Side-chain substitutions in a nanobody modelled against a Bacillaceae DUF2507 protein

The starting design is a nanobody that rests its three binding loops, CDR1 to CDR3, against a DUF2507 domain-containing protein from Bacillaceae, covering a loop and the helical segments on either side. Every structure here is computed, and every statement about binding is a prediction drawn from the modelled interface, with nothing measured. Residues are numbered sequentially along each chain, without an antibody numbering scheme.

Target sequence: MAKEKEEQEQIVQLDSSITVFGYELIRDVLLGDILGSDAADILYWGGKSLARRFPCVDADELSAFFIEAGWGQIELVKEHKKEMIYRLSGGLTKRRFDIQTDPAFTLESGFLAEQTAARFDTPAEAICHLNKRGKHVDITVKWE

Starting nanobody sequence: EVQLVESGGGLVQAGGSLRLSCVASGIRLGFFPQAWYRQPPGNERDWVATIRGLTTDYADSVKGRFTVSRDNAKNTLYLQMNSLEPEDTATYYCWDQRNKIWGQGTLVTVSS

Predicted starting complex, target first:
Amino acid sequence: MAKEKEEQEQIVQLDSSITVFGYELIRDVLLGDILGSDAADILYWGGKSLARRFPCVDADELSAFFIEAGWGQIELVKEHKKEMIYRLSGGLTKRRFDIQTDPAFTLESGFLAEQTAARFDTPAEAICHLNKRGKHVDITVKWE
Amino acid sequence: EVQLVESGGGLVQAGGSLRLSCVASGIRLGFFPQAWYRQPPGNERDWVATIRGLTTDYADSVKGRFTVSRDNAKNTLYLQMNSLEPEDTATYYCWDQRNKIWGQGTLVTVSS
């Protein structure tokens, strides 16, 4: 039971929750089919649009948003002068590696880039680095 | 200077409407909840409405009459108050949970 829940439901809110299949149907199947070969680029821009609608002003708000959005657990793992590296992990992130050969995390990357741009009042961009074996993603955000 | 400043209060007849504004300066309103409270004369401060993301929640006494909203570009929280009743008379305060700060309040008086 606990192992089965961990493998199928990473963010558990059983009273008002959406099923993992329901979430994946929209996020990982339908959006890809509708958006086609441009999906990753469109979702990167979509992530920036969502960040403007839902500002996250610090790490605590960012973490809470990622959990509530079903994007997983996000943590800042390294910060440099004009660069931050975030790690995205958790059951839904692991699940995306399980169901796709090369899952895209451009939605999350665009979101982080725009939150960073708003924080420092300067353009920012992000790229992700997949760890397929560890089933997590490192997202590097850079700004000028 | 970090502050929340409410405005839009005043005297209105029962059945009327007012829109309250709460402008934040020195901070940006973020993802954690913002709320409206009110303090009727001689009483304690009561919760009115909360907004977080797409979720809004209301005290039973104001459901269907009040709407909380936020404009991120203006860094402003709003409370639209319709079908006002004399019992709505109070000083209205905004609250930002992340920074744990209150505004100074704006007085709403609803006359019969």

The site combines nonpolar target residues (Phe54, Pro55, Val57, Ala64, Phe65) with acidic ones (Asp58, Asp60, Glu61, Glu68). The binder's Phe31 and Phe32 lie against the acidic helix, while its Arg52 and Arg98 form salt bridges on either side. Its Arg28, Leu54 and framework Asn72 meet the target around Phe54 and Pro55. Each candidate is compared with the working design, the best obtained up to that point.

The first candidate carries F31H in CDR1. The binder's Phe31 packs against the target's Glu61, Ala64, Phe65 and Glu68, and makes backbone hydrogen bonds with Pro55 and Glu61. The F31H variant is predicted to bind far worse and is dropped. It has no reliable pose, perhaps because the smaller, more polar histidine ring covers Ala64 and Phe65 poorly.

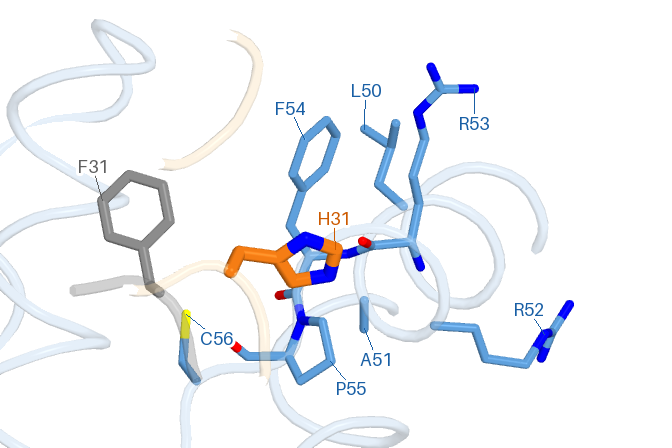
F31H overlaid on the earlier pose near target Phe54, Pro55 and Cys56, with the old side chain gray, the new one orange and target residues blue. Only one of the repeated predictions is pictured each time, with dashes for its possible hydrogen bonds; the discussion ignores those that don't recur across predictions.

In CDR2, R52T replaces the binder arginine that forms a salt bridge with the target's Glu68. Predicted affinity following R52T turns out much lower, and the model cannot place the variant with confidence. Threonine is short and neutral, so the likely cost is the loss of a positive charge within reach of that glutamate.

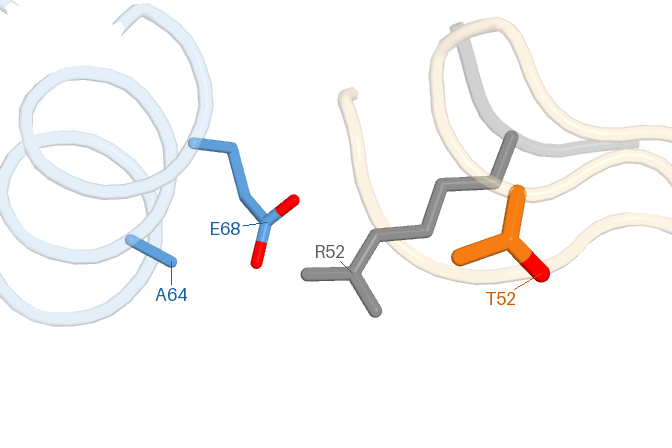
R52T beside target Ala64 and Glu68.

G30D adds a side chain to CDR1, where Gly30 only grazes the target's Pro55, Val57 and Glu61. Introducing it sharply decreases the computed affinity and leaves the pose uncertain. Aspartate would bring negative charge close to Glu61, and may also restrict a backbone conformation that glycine permits.

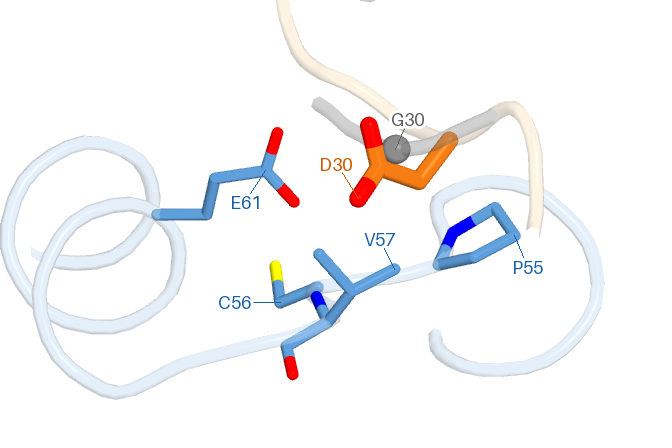
G30D overlaid on the earlier pose near target Pro55, Val57 and Glu61.

G53S alters a CDR2 glycine in marginal contact with the target's Phe54. The variant is expected to bind far worse and is set aside. No dependable pose emerges, and so faint a contact explains little, although the turn may need glycine's flexibility or small size.

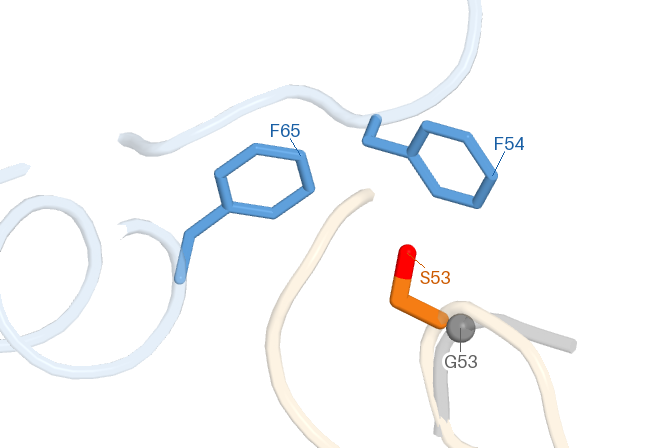
G53S overlaid on the earlier pose near target Phe54 and Phe65.

F32Y adds a hydroxyl to the binder's Phe32, which packs against the target's Asp60, Glu61 and Ala64 and has a backbone hydrogen bond with Glu61. Modelled affinity after this substitution is much lower, with no settled pose. The original contacts do not explain why so small a change costs so much in this sequence.

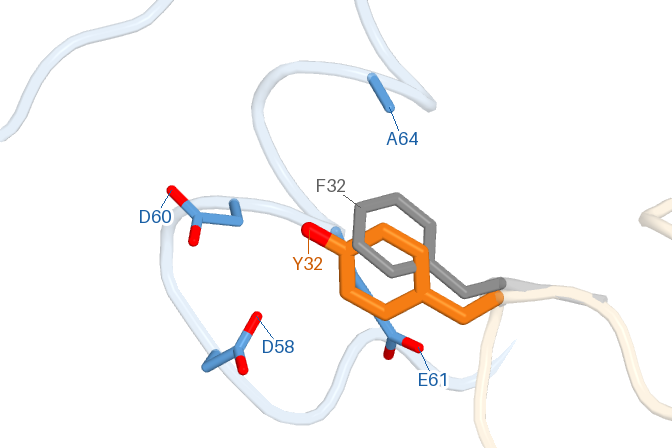
F32Y overlaid on the earlier pose near target Asp60, Glu61 and Ala64.

F31M returns to the binder ring that lies across the target's Glu61, Ala64, Phe65 and Glu68. Introducing methionine greatly reduces the predicted affinity, and the complex is no longer confidently modelled. Taken with the histidine result, this suggests that the position favors a broad, six-membered aromatic ring, and that hydrophobicity alone is insufficient.

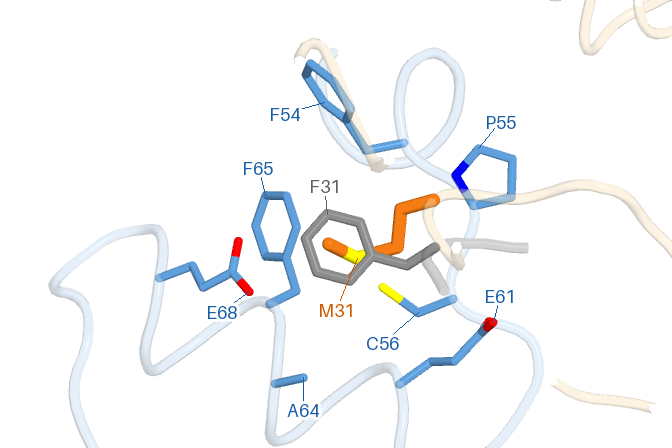
F31M overlaid on the earlier pose near target Glu61, Ala64, Phe65 and Glu68.

L54Y enlarges the CDR2 leucine that packs against the target's Phe54. This variant is predicted to bind far worse and is discarded, so the starting sequence remains the working design. Its placement is unresolved, but a rigid tyrosine may be too bulky for the space that leucine occupies.

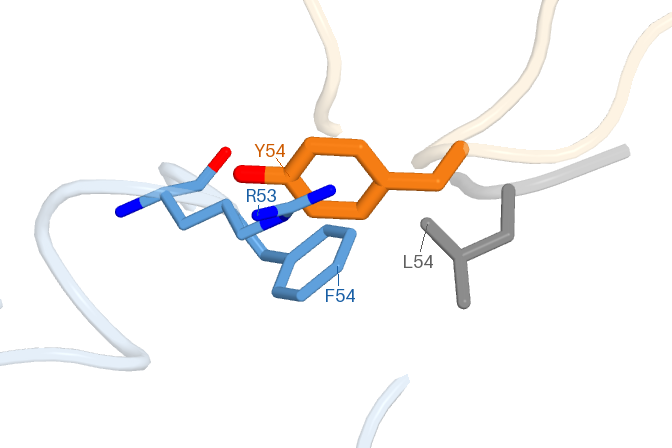
L54Y overlaid on the earlier pose near target Arg53 and Phe54.

The next candidate combines F31Y, F32L and R98K. The two phenylalanines lie against the target helix around Glu61 and Ala64, while Arg98 in CDR3 packs against Asp58 and Glu61 and forms salt bridges with Asp58 and Asp60. Predicted affinity turns out higher, and this becomes the working design.

The pose shifts. Tyr31 retains the contacts of Phe31, adds packing against the target's Phe54 and gains a hydrogen bond to Glu68. Leu32 keeps its packing and backbone hydrogen bond with Glu61 but gives up Asp60 and Ala64. Lys98 preserves the salt bridges and packs against Val57 and Glu61. The new bond to Glu68 is a plausible benefit, since tyrosine offers the same ring with a donor at its tip, but no single substitution can be credited.

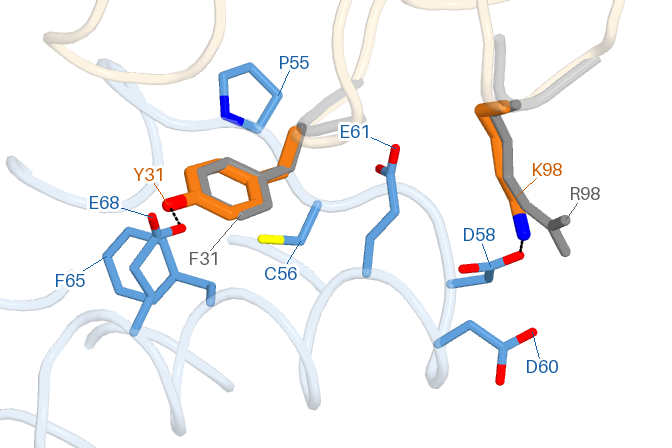
F31Y and R98K among target Asp58, Asp60, Glu61, Phe65 and Glu68.

L32Y follows, at a binder leucine whose packing and backbone hydrogen bond both involve the target's Glu61. Introducing tyrosine increases the computed affinity, and the substitution is carried forward. Tyr32 makes the same contacts, while Tyr31 loses its packing against the target's Phe54, so the contacts do not account for the gain. Tyrosine fared badly here in the starting sequence, which suggests that its value depends on the accompanying residues at 31 and 98, or on the shifted pose.

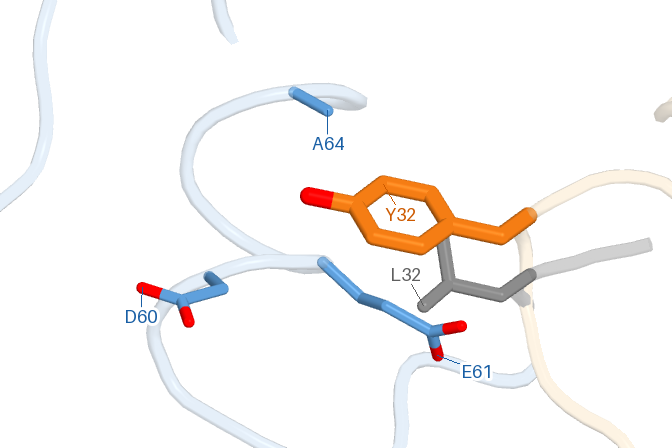
L32Y beside target Asp60, Glu61 and Ala64.

R52K exchanges the binder arginine paired with the target's Glu68 for another basic residue. The R52K variant is predicted to bind better and becomes the working design. Lys52 keeps the salt bridge, consistent with the need for a long cationic side chain inferred from threonine. Its advantage over arginine is not evident from the contacts, though its slimmer end may fit more easily where Tyr31 also approaches Glu68.

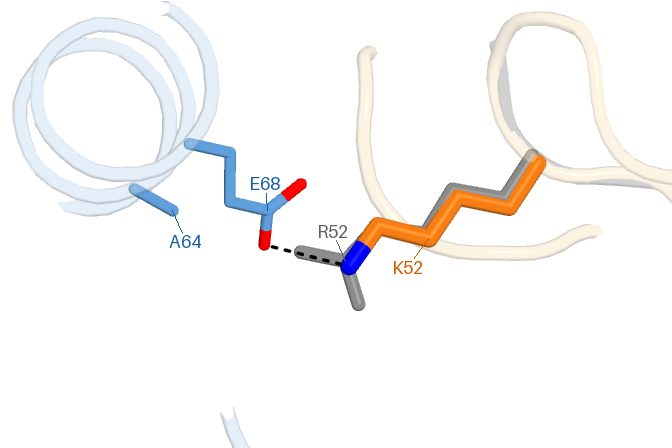
R52K beside target Ala64 and Glu68.

Y32G, K52R and K98R are then made together. The binder's Tyr32 now packs against the target's Asp60 as well as Glu61, Lys52 pairs with Glu68, and Lys98 pairs with Asp58 and Asp60. Expected affinity following these substitutions is much lower, and no credible pose is found. Both arginines formed salt bridges in the starting design, so removing the side chain at 32 is a reasonable suspect, although K52R also reverses a predicted gain.

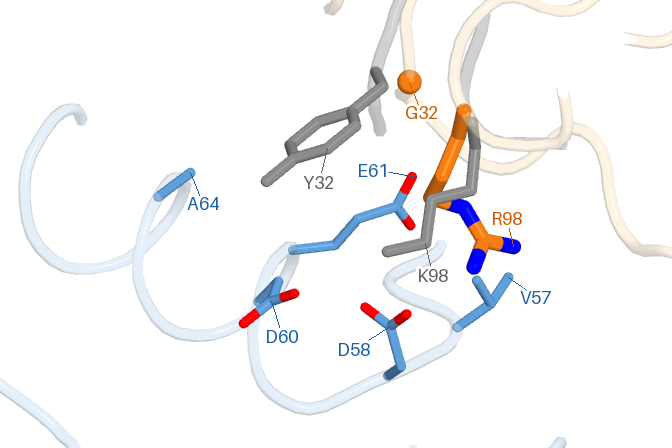
K98R and Y32G overlaid on the earlier pose near target Asp58, Asp60 and Glu61.

Another candidate groups L29T, G30D and Y32F in CDR1. Leu29 and Gly30 brush the target's Pro55 and Val57, with Gly30 also near Glu61, and Tyr32 rests on Asp60 and Glu61. Introducing the set markedly decreases the predicted affinity and leaves the binder without a well-defined position. G30D was damaging alone in the starting sequence and may be so again, which leaves the other two substitutions difficult to judge.

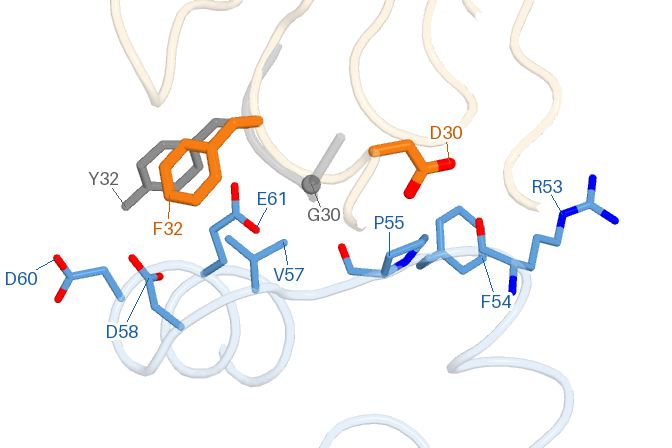
Y32F and G30D overlaid on the earlier pose near target Pro55, Val57, Asp60 and Glu61.

Y31H, Y32W and K98D change both binder tyrosines on the target helix, including the one hydrogen-bonded to Glu68, and the lysine paired with Asp58 and Asp60. The variant is modelled as a far worse binder and is rejected. With no trustworthy pose, the causes can only be inferred: aspartate at 98 would turn attraction into repulsion, and histidine at 31 has already fared poorly alone. The effect of tryptophan cannot be separated from these.

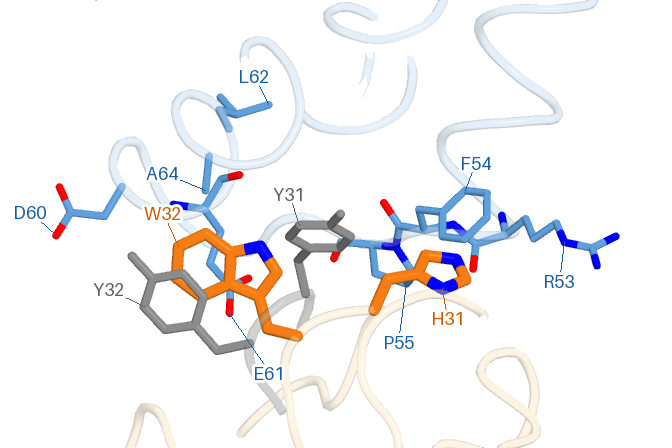
Y31H and Y32W overlaid on the earlier pose near target Pro55, Asp60, Glu61 and Ala64.

Y32A, Q34M and K52R alter the tyrosine on the target's Asp60 and Glu61, a CDR1 glutamine with no stable target contact, and the lysine bridging to Glu68. Computed affinity turns out much lower, with the pose again in doubt. Alanine probably gives up packing, but methionine could disturb the nanobody itself, and the return to arginine may contribute.

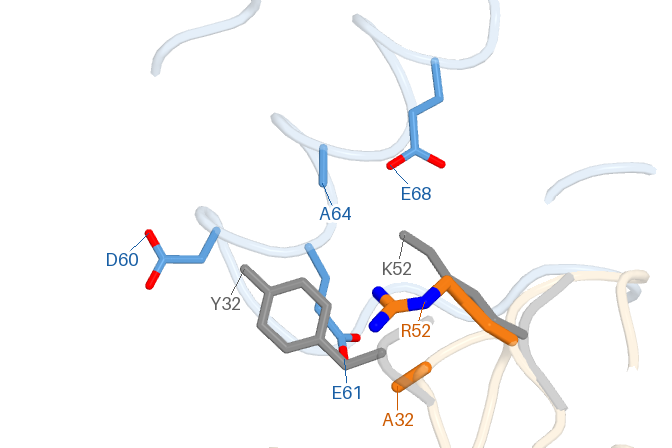
K52R and Y32A overlaid on the earlier pose near target Asp60, Glu61 and Glu68.

R28L replaces a CDR1 arginine that lay against the target's Pro55 at the start and now packs against Val57. Introducing leucine greatly decreases the predicted affinity, and the variant finds no convincing placement. Lost packing is an incomplete explanation, since leucine should suit a valine neighbor. Arginine's length, or its charge near an acidic surface, may matter even without a salt bridge.

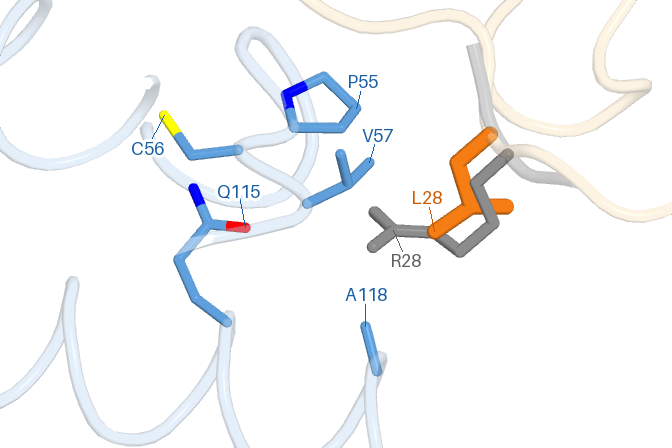
R28L overlaid on the earlier pose near target Pro55, Val57, Gln115 and Ala118.

G30S, Y31F and Y32G alter consecutive binder residues: the glycine skimming the target's Pro55, Val57 and Glu61, the tyrosine bonded to Glu68, and the tyrosine on Asp60 and Glu61. This variant is predicted to bind far worse and is not retained. Its pose is undetermined. It removes the hydroxyl at 31 and the ring at 32 while adding bulk at 30, and any of these could be responsible.

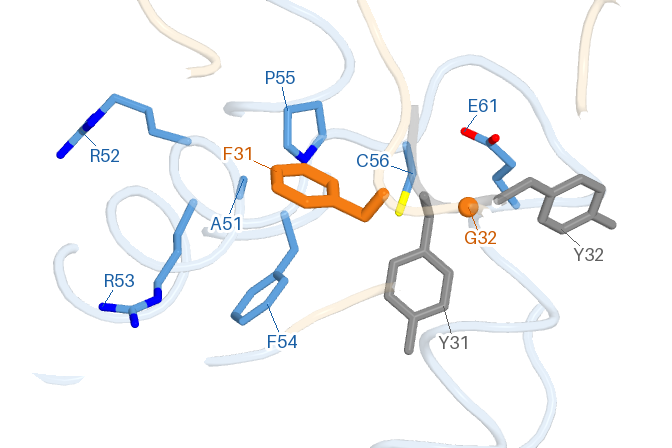
Y31F and Y32G overlaid on the earlier pose near target Phe54, Pro55 and Glu61.

The best design overall is therefore the one established by R52K, which differs from the start by F31Y, F32Y, R52K and R98K. It is predicted to bind far better than the starting design, although confidence in its modelled interface is only moderate.

Final nanobody sequence: EVQLVESGGGLVQAGGSLRLSCVASGIRLGYYPQAWYRQPPGNERDWVATIKGLTTDYADSVKGRFTVSRDNAKNTLYLQMNSLEPEDTATYYCWDQKNKIWGQGTLVTVSS

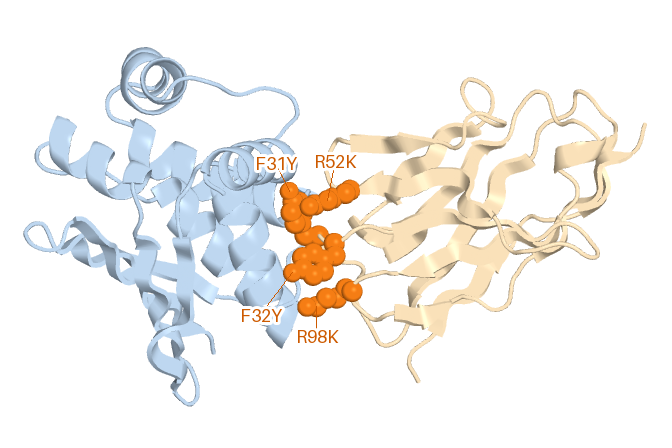
The final complex, with the target pale blue, the binder pale orange and the side chains that differ from the start as orange spheres.

For this target, the predictions favor an aromatic center flanked by positive charge. Binder position 31 calls for a six-membered ring over the target's Ala64 and Phe65, with backbone hydrogen bonds to Pro55 and Glu61. The best design uses tyrosine, which also bonds to Glu68. Position 32 appears to need a substantial side chain against Asp60 and Glu61, with tyrosine favored only in the later background. Long basic residues belong at 52, facing Glu68, and at 98, facing Asp58 and Asp60. Lysine serves at both, though its advantage is isolated only at 52.

Around this center, the predictions favor keeping the binder's Arg28 against Val57, its Leu54 against Phe54, and its glycines at 30 and 53. Its Asn72, never varied, packs against Pro55 and hydrogen-bonds to the backbone of the target's Arg52 and Arg53. The modelled results argue against histidine or methionine at 31, a short neutral residue at 52, tyrosine at 54 and aspartate at 30. On the weaker evidence of combined substitutions, they also disfavor a very small residue at 32 and an acidic one at 98.